# Nanobody substitutions against a MoaD/ThiS family protein

The site on this MoaD/ThiS family protein from Thermogladius posed a mixed chemical problem. Hydrophobic strand residues and prolines lay beside serine-containing loops and charged side chains, so a binder had to cover nonpolar surface without stranding polar groups.

Target sequence, possibly one domain of the protein: MLEVYIKAYGVLGDYVREGRYTFREGVTVRELVETLVPLEVRRRFSIVVFVNDEPAPESRVVYNGDRVVLLPPSSGG

Starting nanobody: QVQLQESGGGLVQPGGSLRLSCAASGRISSSHLDSWFRQAPGKEREFVATADFASGRAFYADSVQGRFTVSRDNAKNTVYLQMNSLKPEDTAVYYCAIINYYGGAVTDAYWGQGTQVTVSS

Folding the sequences together gives this model.
Amino acid sequence: MLEVYIKAYGVLGDYVREGRYTFREGVTVRELVETLVPLEVRRRFSIVVFVNDEPAPESRVVYNGDRVVLLPPSSGG
Amino acid sequence: QVQLQESGGGLVQPGGSLRLSCAASGRISSSHLDSWFRQAPGKEREFVATADFASGRAFYADSVQGRFTVSRDNAKNTVYLQMNSLKPEDTAVYYCAIINYYGGAVTDAYWGQGTQVTVSS
Repeated sequence: MLEVYIKAYGVLGDYVREGRYTFREGVTVRELVETLVPLEVRRRFSIVVFVNDEPAPESRVVYNGDRVVLLPPSSGG
Repeated sequence: QVQLQESGGGLVQPGGSLRLSCAASGRISSSHLDSWFRQAPGKEREFVATADFASGRAFYADSVQGRFTVSRDNAKNTVYLQMNSLKPEDTAVYYCAIINYYGGAVTDAYWGQGTQVTVSS
């Protein structure tokens, strides 16, 4: 199991509380977002992810101790 | 290929202000974030501020909220970071970044070389 620190900005903070979360080994950014953010929210907002302050594509694998930031730059794409 | 050049760093006393500039050359996607990061000696690079080009919506790290403002001048293709009420803890090399996204995911990013900001009496 991995432990990661997650912070969500803007409206995403209503759905993702800042703090530590656990995931299986090998979790991707996409899977992490799908776990944390309801589908209706993902359909309404773009969700840009930084991992350790690096912009991260959906395929990026997340590791133990990583810091993950979720940002909703625009709605509807 | 996008190239970024920061300027405006320097030495300033606590409580002072600086304005950093980031001049961009090359083509930038209409879906991008104008971003600033910083790295203090002996520390990992950390997020400072970002603003979405399309919506104008901006996000700031807690440590700078209310003191720093990101903006851009489209005619000059230049991004700014206005830093007010500076503290010794703000001492770092500041990097601008242009982060492109599509379909809600980062596609690529471009980074500047950094400009030093030192806050000291």

Every statement about binding was inferred from predicted structures, and nothing was measured. Residues were numbered sequentially along each chain, without an antibody numbering scheme.

The starting nanobody met the target through all three CDRs and its framework. A script chose the substitutions, and each step was compared with the parent sequence, the best design up to that point.

## Step 1: R57E and T107V

R57E with T107V came out ahead in the prediction and gave the new parent sequence. In CDR2, Arg57 had hydrogen-bonded to the backbone of target Pro72, whereas Glu57 only grazed target Gly10. Binder Ser55 lost its hydrogen bond to the backbone of target Pro73, while binder Asp52 gained one to that of target Ser74. CDR3 position 107 made no steady contact before or after, so the contacts did not clearly explain the gain.

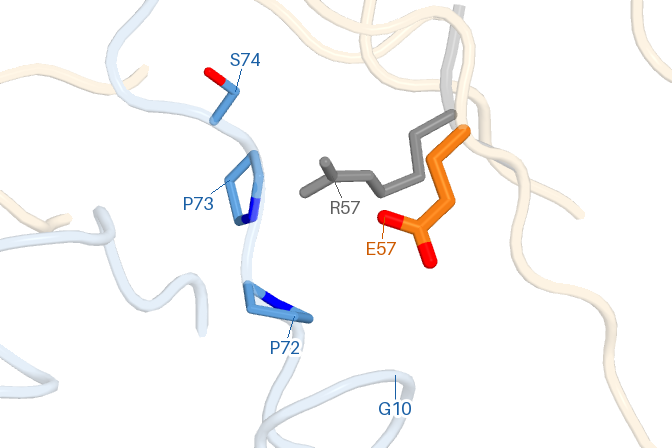
R57E near target Gly10, Pro72, Pro73 and Ser74, with the old side chain gray, the new one orange and target residues blue. Only one of the repeated predictions is pictured each time, with dashes for its possible hydrogen bonds; the text goes by what most predictions agree on, which may be fewer bonds.

## Step 2: D52L, I99F and G104D

The combination of D52L, I99F and G104D ranked far worse. No reliable pose emerged, leaving only the parent's contacts to reason from. CDR2 Asp52 had rested on target Pro73 and bonded to the Ser74 backbone, a polar role that leucine's side chain could not fill. In CDR3, Ile99 had packed against target Phe50 and Pro55, and Gly104 had brushed Ser46 and Ile47.

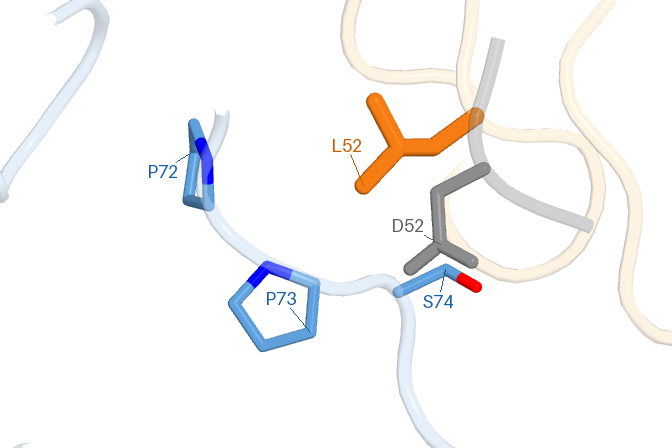
D52L beside target Pro72, Pro73 and Ser74.

## Step 3: D52N and G103R

D52N and G103R together were predicted to bind far worse, with no dependable placement. Asparagine kept the size of binder Asp52 but removed its charge, possibly weakening the bond to target Ser74. Gly103 had made no steady contact, yet arginine there could have restricted CDR3.

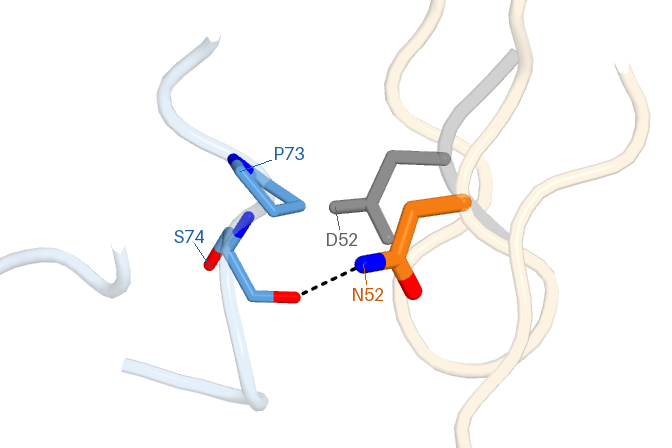
D52N with target Pro73 and Ser74.

## Step 4: Y101V and G104N

Y101V plus G104N fell far behind in the prediction, and the pose became uncertain. CDR3 Tyr101 had spanned target Ser46, Val48 and Pro73, a reach that valine lacked. Asparagine also added bulk where binder Gly104 had skimmed target Ser46 and Ile47.

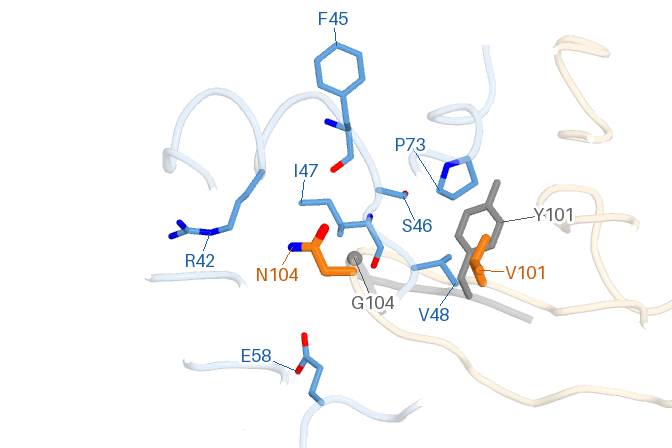
Y101V and G104N near target Phe45, Ser46, Ile47, Val48 and Pro73.

## Step 5: D52T and S55G

With D52T and S55G, the nanobody ranked far worse and could not be placed confidently. Binder Ser55 had made only a glancing contact with target Ser74. Losing the Asp52 carboxylate seemed the likelier cause, although the new glycine might also have loosened CDR2.

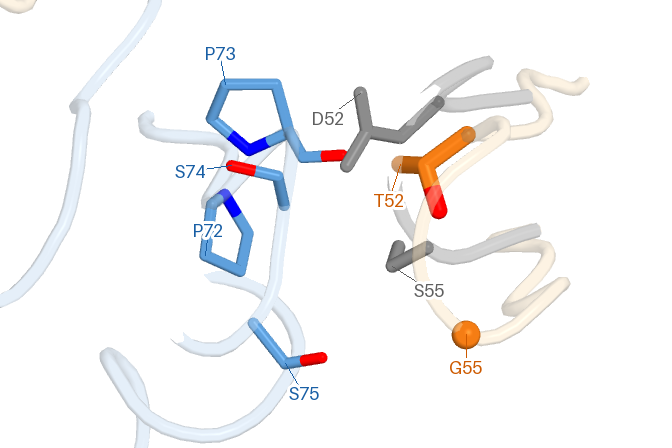
D52T and S55G beside target Pro72, Pro73, Ser74 and Ser75.

## Step 6: L33I, Y101S and G104V

L33I, Y101S and G104V were jointly expected to hurt binding greatly, and no convincing complex formed. CDR1 Leu33 and CDR3 Tyr101 had both covered target Val48. Isoleucine reshaped one side chain and serine removed the other's ring, which may have exposed that patch. Valine at binder position 104 was a further unknown.

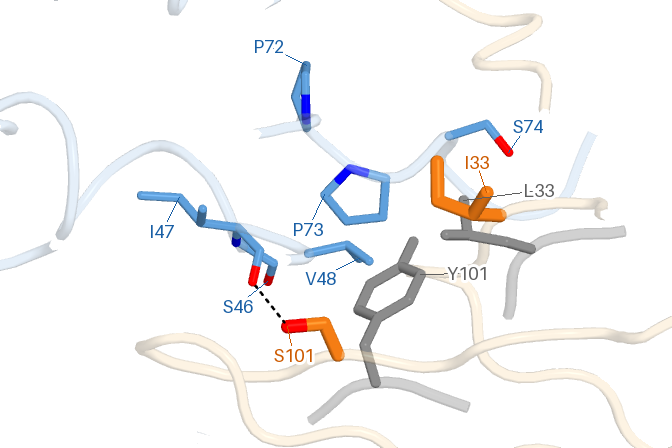
Y101S and L33I around target Ser46, Ile47, Val48 and Pro73.

## Step 7: S31D, I99L and Y101E

The variant carrying S31D, I99L and Y101E ranked far worse, without a trustworthy pose. Glutamate replaced the binder ring that had lain on target Val48 and Pro73, and a charge would have been costly to bury there. Leucine altered the branching of binder Ile99 against target Phe50 and Pro55. CDR1 Ser31 had made no steady contact.

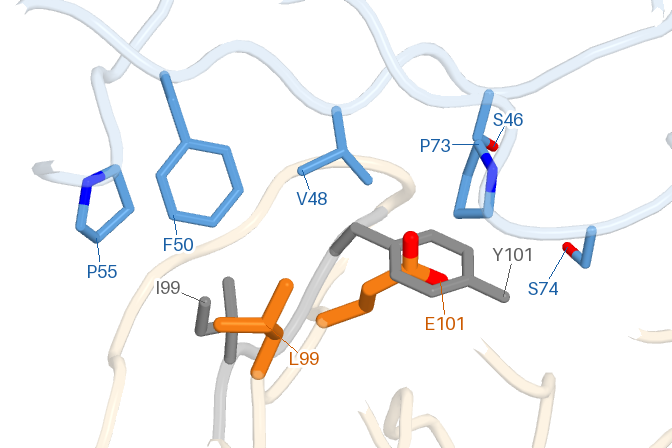
Y101E and I99L near target Ser46, Val48, Phe50, Pro55 and Pro73.

## Step 8: A105L, V106G and A109P

A105L, V106G and A109P came out far ahead in the prediction, and all three CDR3 substitutions entered the parent sequence. Ala105 had reached only target Glu58, but Leu105 also packed against Arg30, Val33 and Ile47. It apparently suited a patch of hydrophobic residues bordered by the carbon stems of charged ones.

Gly106 gave up valine's contacts with target Val48, Pro55 and Ala56. Binder Val107, carried from step 1, now covered Val48, and Pro109 settled onto Pro55, which Ala109 had hardly reached. Framework Phe47 lost its backbone hydrogen bond to target Asp53. The loop seemed to have repacked as a unit, so no single substitution could take the credit.

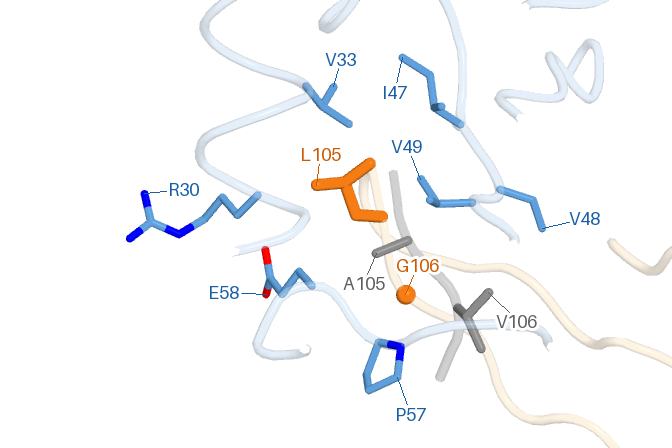
A105L and V106G among target Arg30, Val33, Ile47, Val48 and Glu58.

## Step 9: S55Q, I99Y and G104L

S55Q, I99Y and G104L ranked far worse as a set and yielded no reliable pose. In the new parent, binder Gly104 had formed a backbone-to-backbone hydrogen bond with target Ile47, which leucine might have disturbed. Tyrosine could have crowded the space binder Ile99 had filled against target Phe50 and Pro55. Binder Ser55 had only grazed target Ser74.

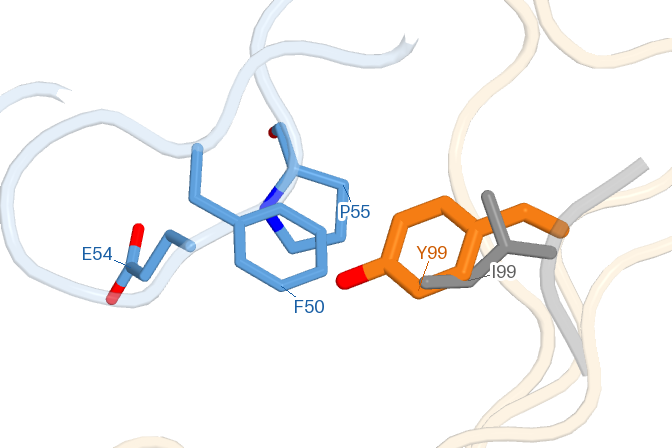
I99Y, laid onto the parent's pose, near target Phe50, Glu54 and Pro55.

## Step 10: L33A, G104Y and L105Y

Far worse binding was predicted for L33A with G104Y and L105Y, and the placement was uncertain. Alanine shortened the CDR1 side chain that had touched target Val48 and Pro73. The two tyrosines may have been too bulky for the CDR3 stretch that had bonded to target Ile47 and packed against Arg30 and Val33.

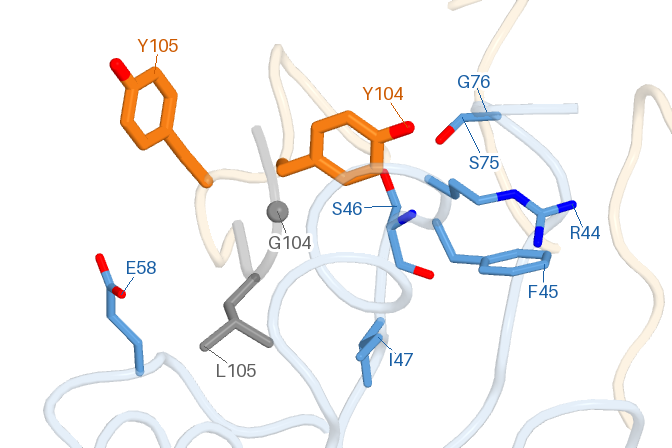
L105Y and G104Y, laid onto the parent's pose, near target Phe45, Ser46, Ile47 and Glu58.

## Step 11: D52V, F59K and Y101W

D52V, F59K and Y101W left the design far behind in the prediction, with no credible pose. Binder Asp52 had by then bonded to both the backbone and side chain of target Ser74, which valine's side chain could not do. Lysine put a charge where CDR2 Phe59 had packed against target Tyr9, Leu71 and Pro72. Tryptophan kept binder position 101 aromatic, but its own effect could not be separated.

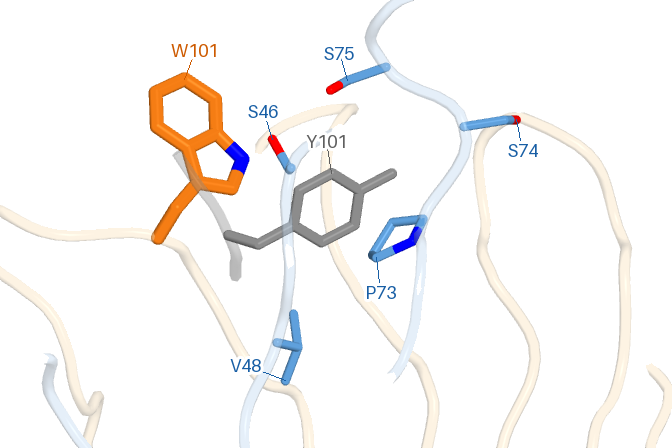
Y101W, laid onto the parent's pose, beside target Ser46, Val48 and Pro73.

## Step 12: S55Y, F59S and Y101L

The design with S55Y, F59S and Y101L ranked far worse and lacked a well-defined pose. It lost two binder rings, one over target Tyr9, Leu71 and Pro72 and the other over Ser46, Val48 and Pro73. A new ring at binder position 55, on the edge of the interface, did not make up for them.

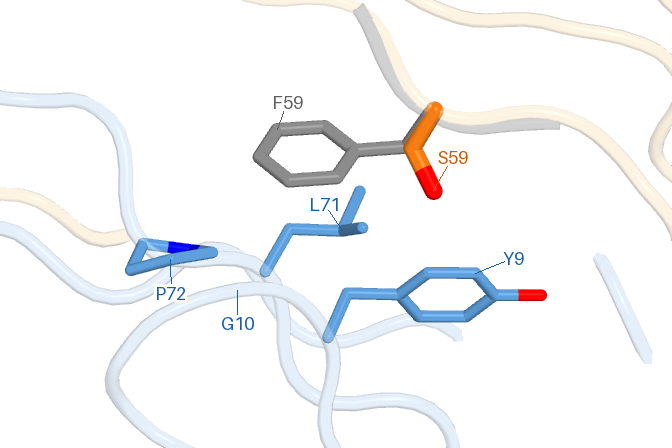
F59S, laid onto the parent's pose, near target Tyr9, Gly10, Leu71 and Pro72.

## Step 13: G104N and V107P

Pairing G104N with V107P was expected to hurt substantially, and the complex could not be modelled with confidence. Binder Gly104 had bonded to the backbone of target Ile47, and Val107 had covered target Val48. Proline removed a backbone NH and constrained the loop, possibly disrupting both contacts, though asparagine could also have contributed.

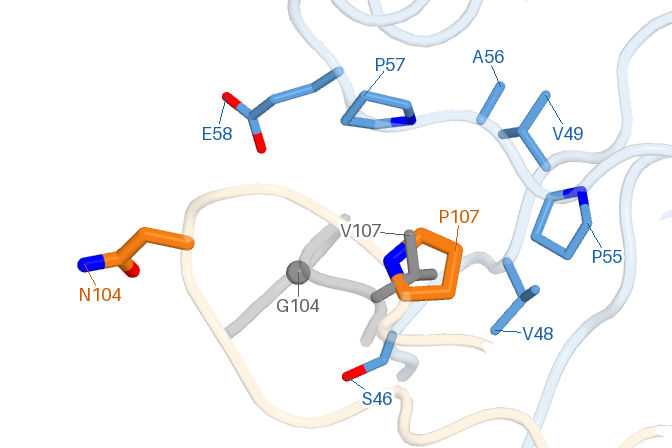
V107P and G104N near target Ser46, Val48, Val49 and Pro55.

## Step 14: E57L, Y101H and L105K

E57L, Y101H and L105K were predicted to bind far worse in combination, leaving the pose unresolved. Histidine offered a smaller, more polar ring to target Val48 and Pro73. Lysine might have paired with target Glu58, but it brought positive charge toward Arg30 and the nonpolar Val33 and Ile47. Binder Glu57 had only brushed target Gly10.

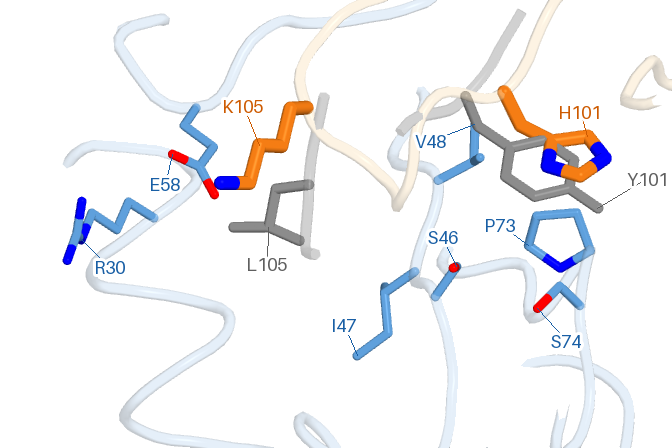
Y101H and L105K among target Arg30, Ser46, Ile47, Val48, Glu58 and Pro73.

## Step 15: D52G and S55I

The pair D52G and S55I ranked far worse, with no reliable placement. Glycine removed the binder side chain that had rested on target Pro73 and bonded to Ser74, while isoleucine added nonpolar bulk beside that serine. Every replacement of binder Asp52 had accompanied a large drop, although none was tested alone.

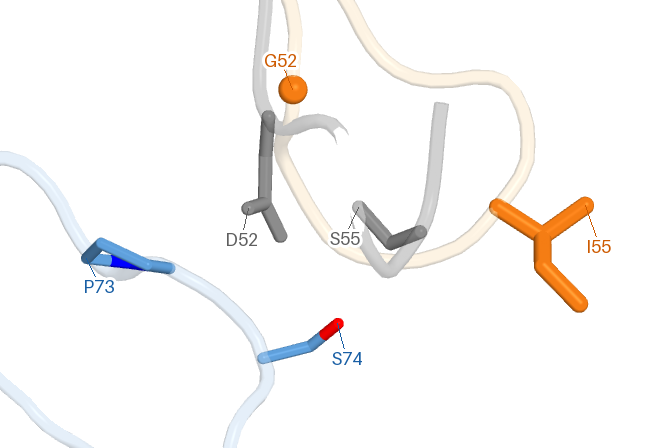
D52G and S55I, laid onto the parent's pose, beside target Pro73 and Ser74.

## Step 16: I28T, A54Q and G104T

I28T, A54Q and G104T ranked better and were carried forward. CDR2 Gln54 hydrogen-bonded to target Ser74, whereas Ala54 had made no steady contact. Thr104 kept the backbone bond to target Ile47, so this binder position did not strictly require glycine. CDR1 position 28 made no steady contact in either form. In the framework, Phe47 regained its backbone bond to target Asp53, while Phe37 stopped packing against that residue. The added bond to Ser74 was a plausible source of the gain, but it was not isolated.

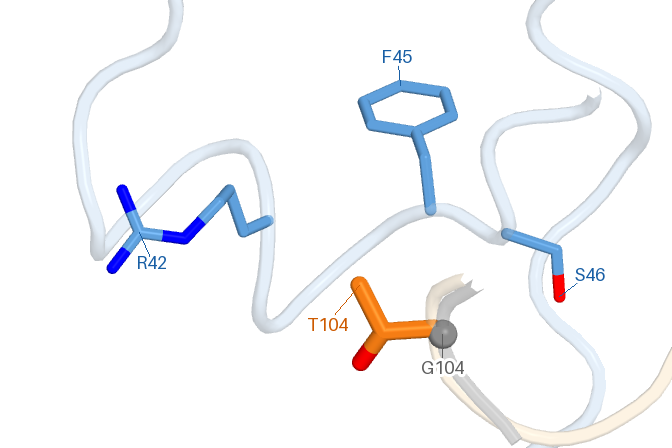
G104T near target Arg42, Phe45 and Ser46.

## The final design

The step 16 design was the best overall. It carried I28T, A54Q, R57E, G104T, A105L, V106G, T107V and A109P, ranked far better than the start and had a confidently predicted interface.

Final nanobody: QVQLQESGGGLVQPGGSLRLSCAASGRTSSSHLDSWFRQAPGKEREFVATADFQSGEAFYADSVQGRFTVSRDNAKNTVYLQMNSLKPEDTAVYYCAIINYYGTLGVDPYWGQGTQVTVSS

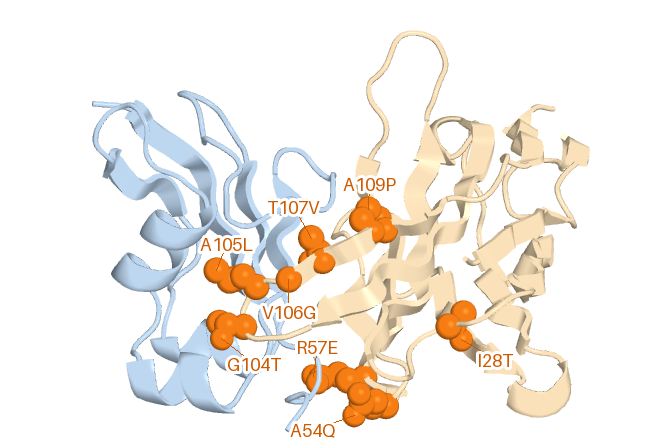
The final complex, with the target pale blue, the binder pale orange and side chains that differed from the start as orange spheres.

## What the predictions favored

The predictions favored nonpolar cover across the target's strands and prolines. Binder Leu33, Tyr101 and Val107 covered target Val48, with the tyrosine extending to Ser46 and Pro73. Binder Phe37, Phe47 and Ile99 met target Phe50, while Ile99, Pro109 and Trp111 lay on Pro55. An aromatic ring at binder position 59 suited target Tyr9, Leu71 and Pro72, and leucine at 105 suited the patch around target Val33 and Ile47.

Polar partners were favored around that core. Binder Asp52 and Gln54 bonded to target Ser74, binder Asp62 formed a salt bridge with target Lys7, and the backbone of binder Thr104 paired with target Ile47. Binder Glu46 remained near the like-charged target Asp53, an untested liability.

The predictions argued against replacing binder Asp52, Phe59, Ile99 or Tyr101, shortening Leu33, or putting tyrosine or lysine at 105. At position 104, only glycine and threonine appeared in designs that ranked well. Because substitutions always came in groups, these preferences remained inferences.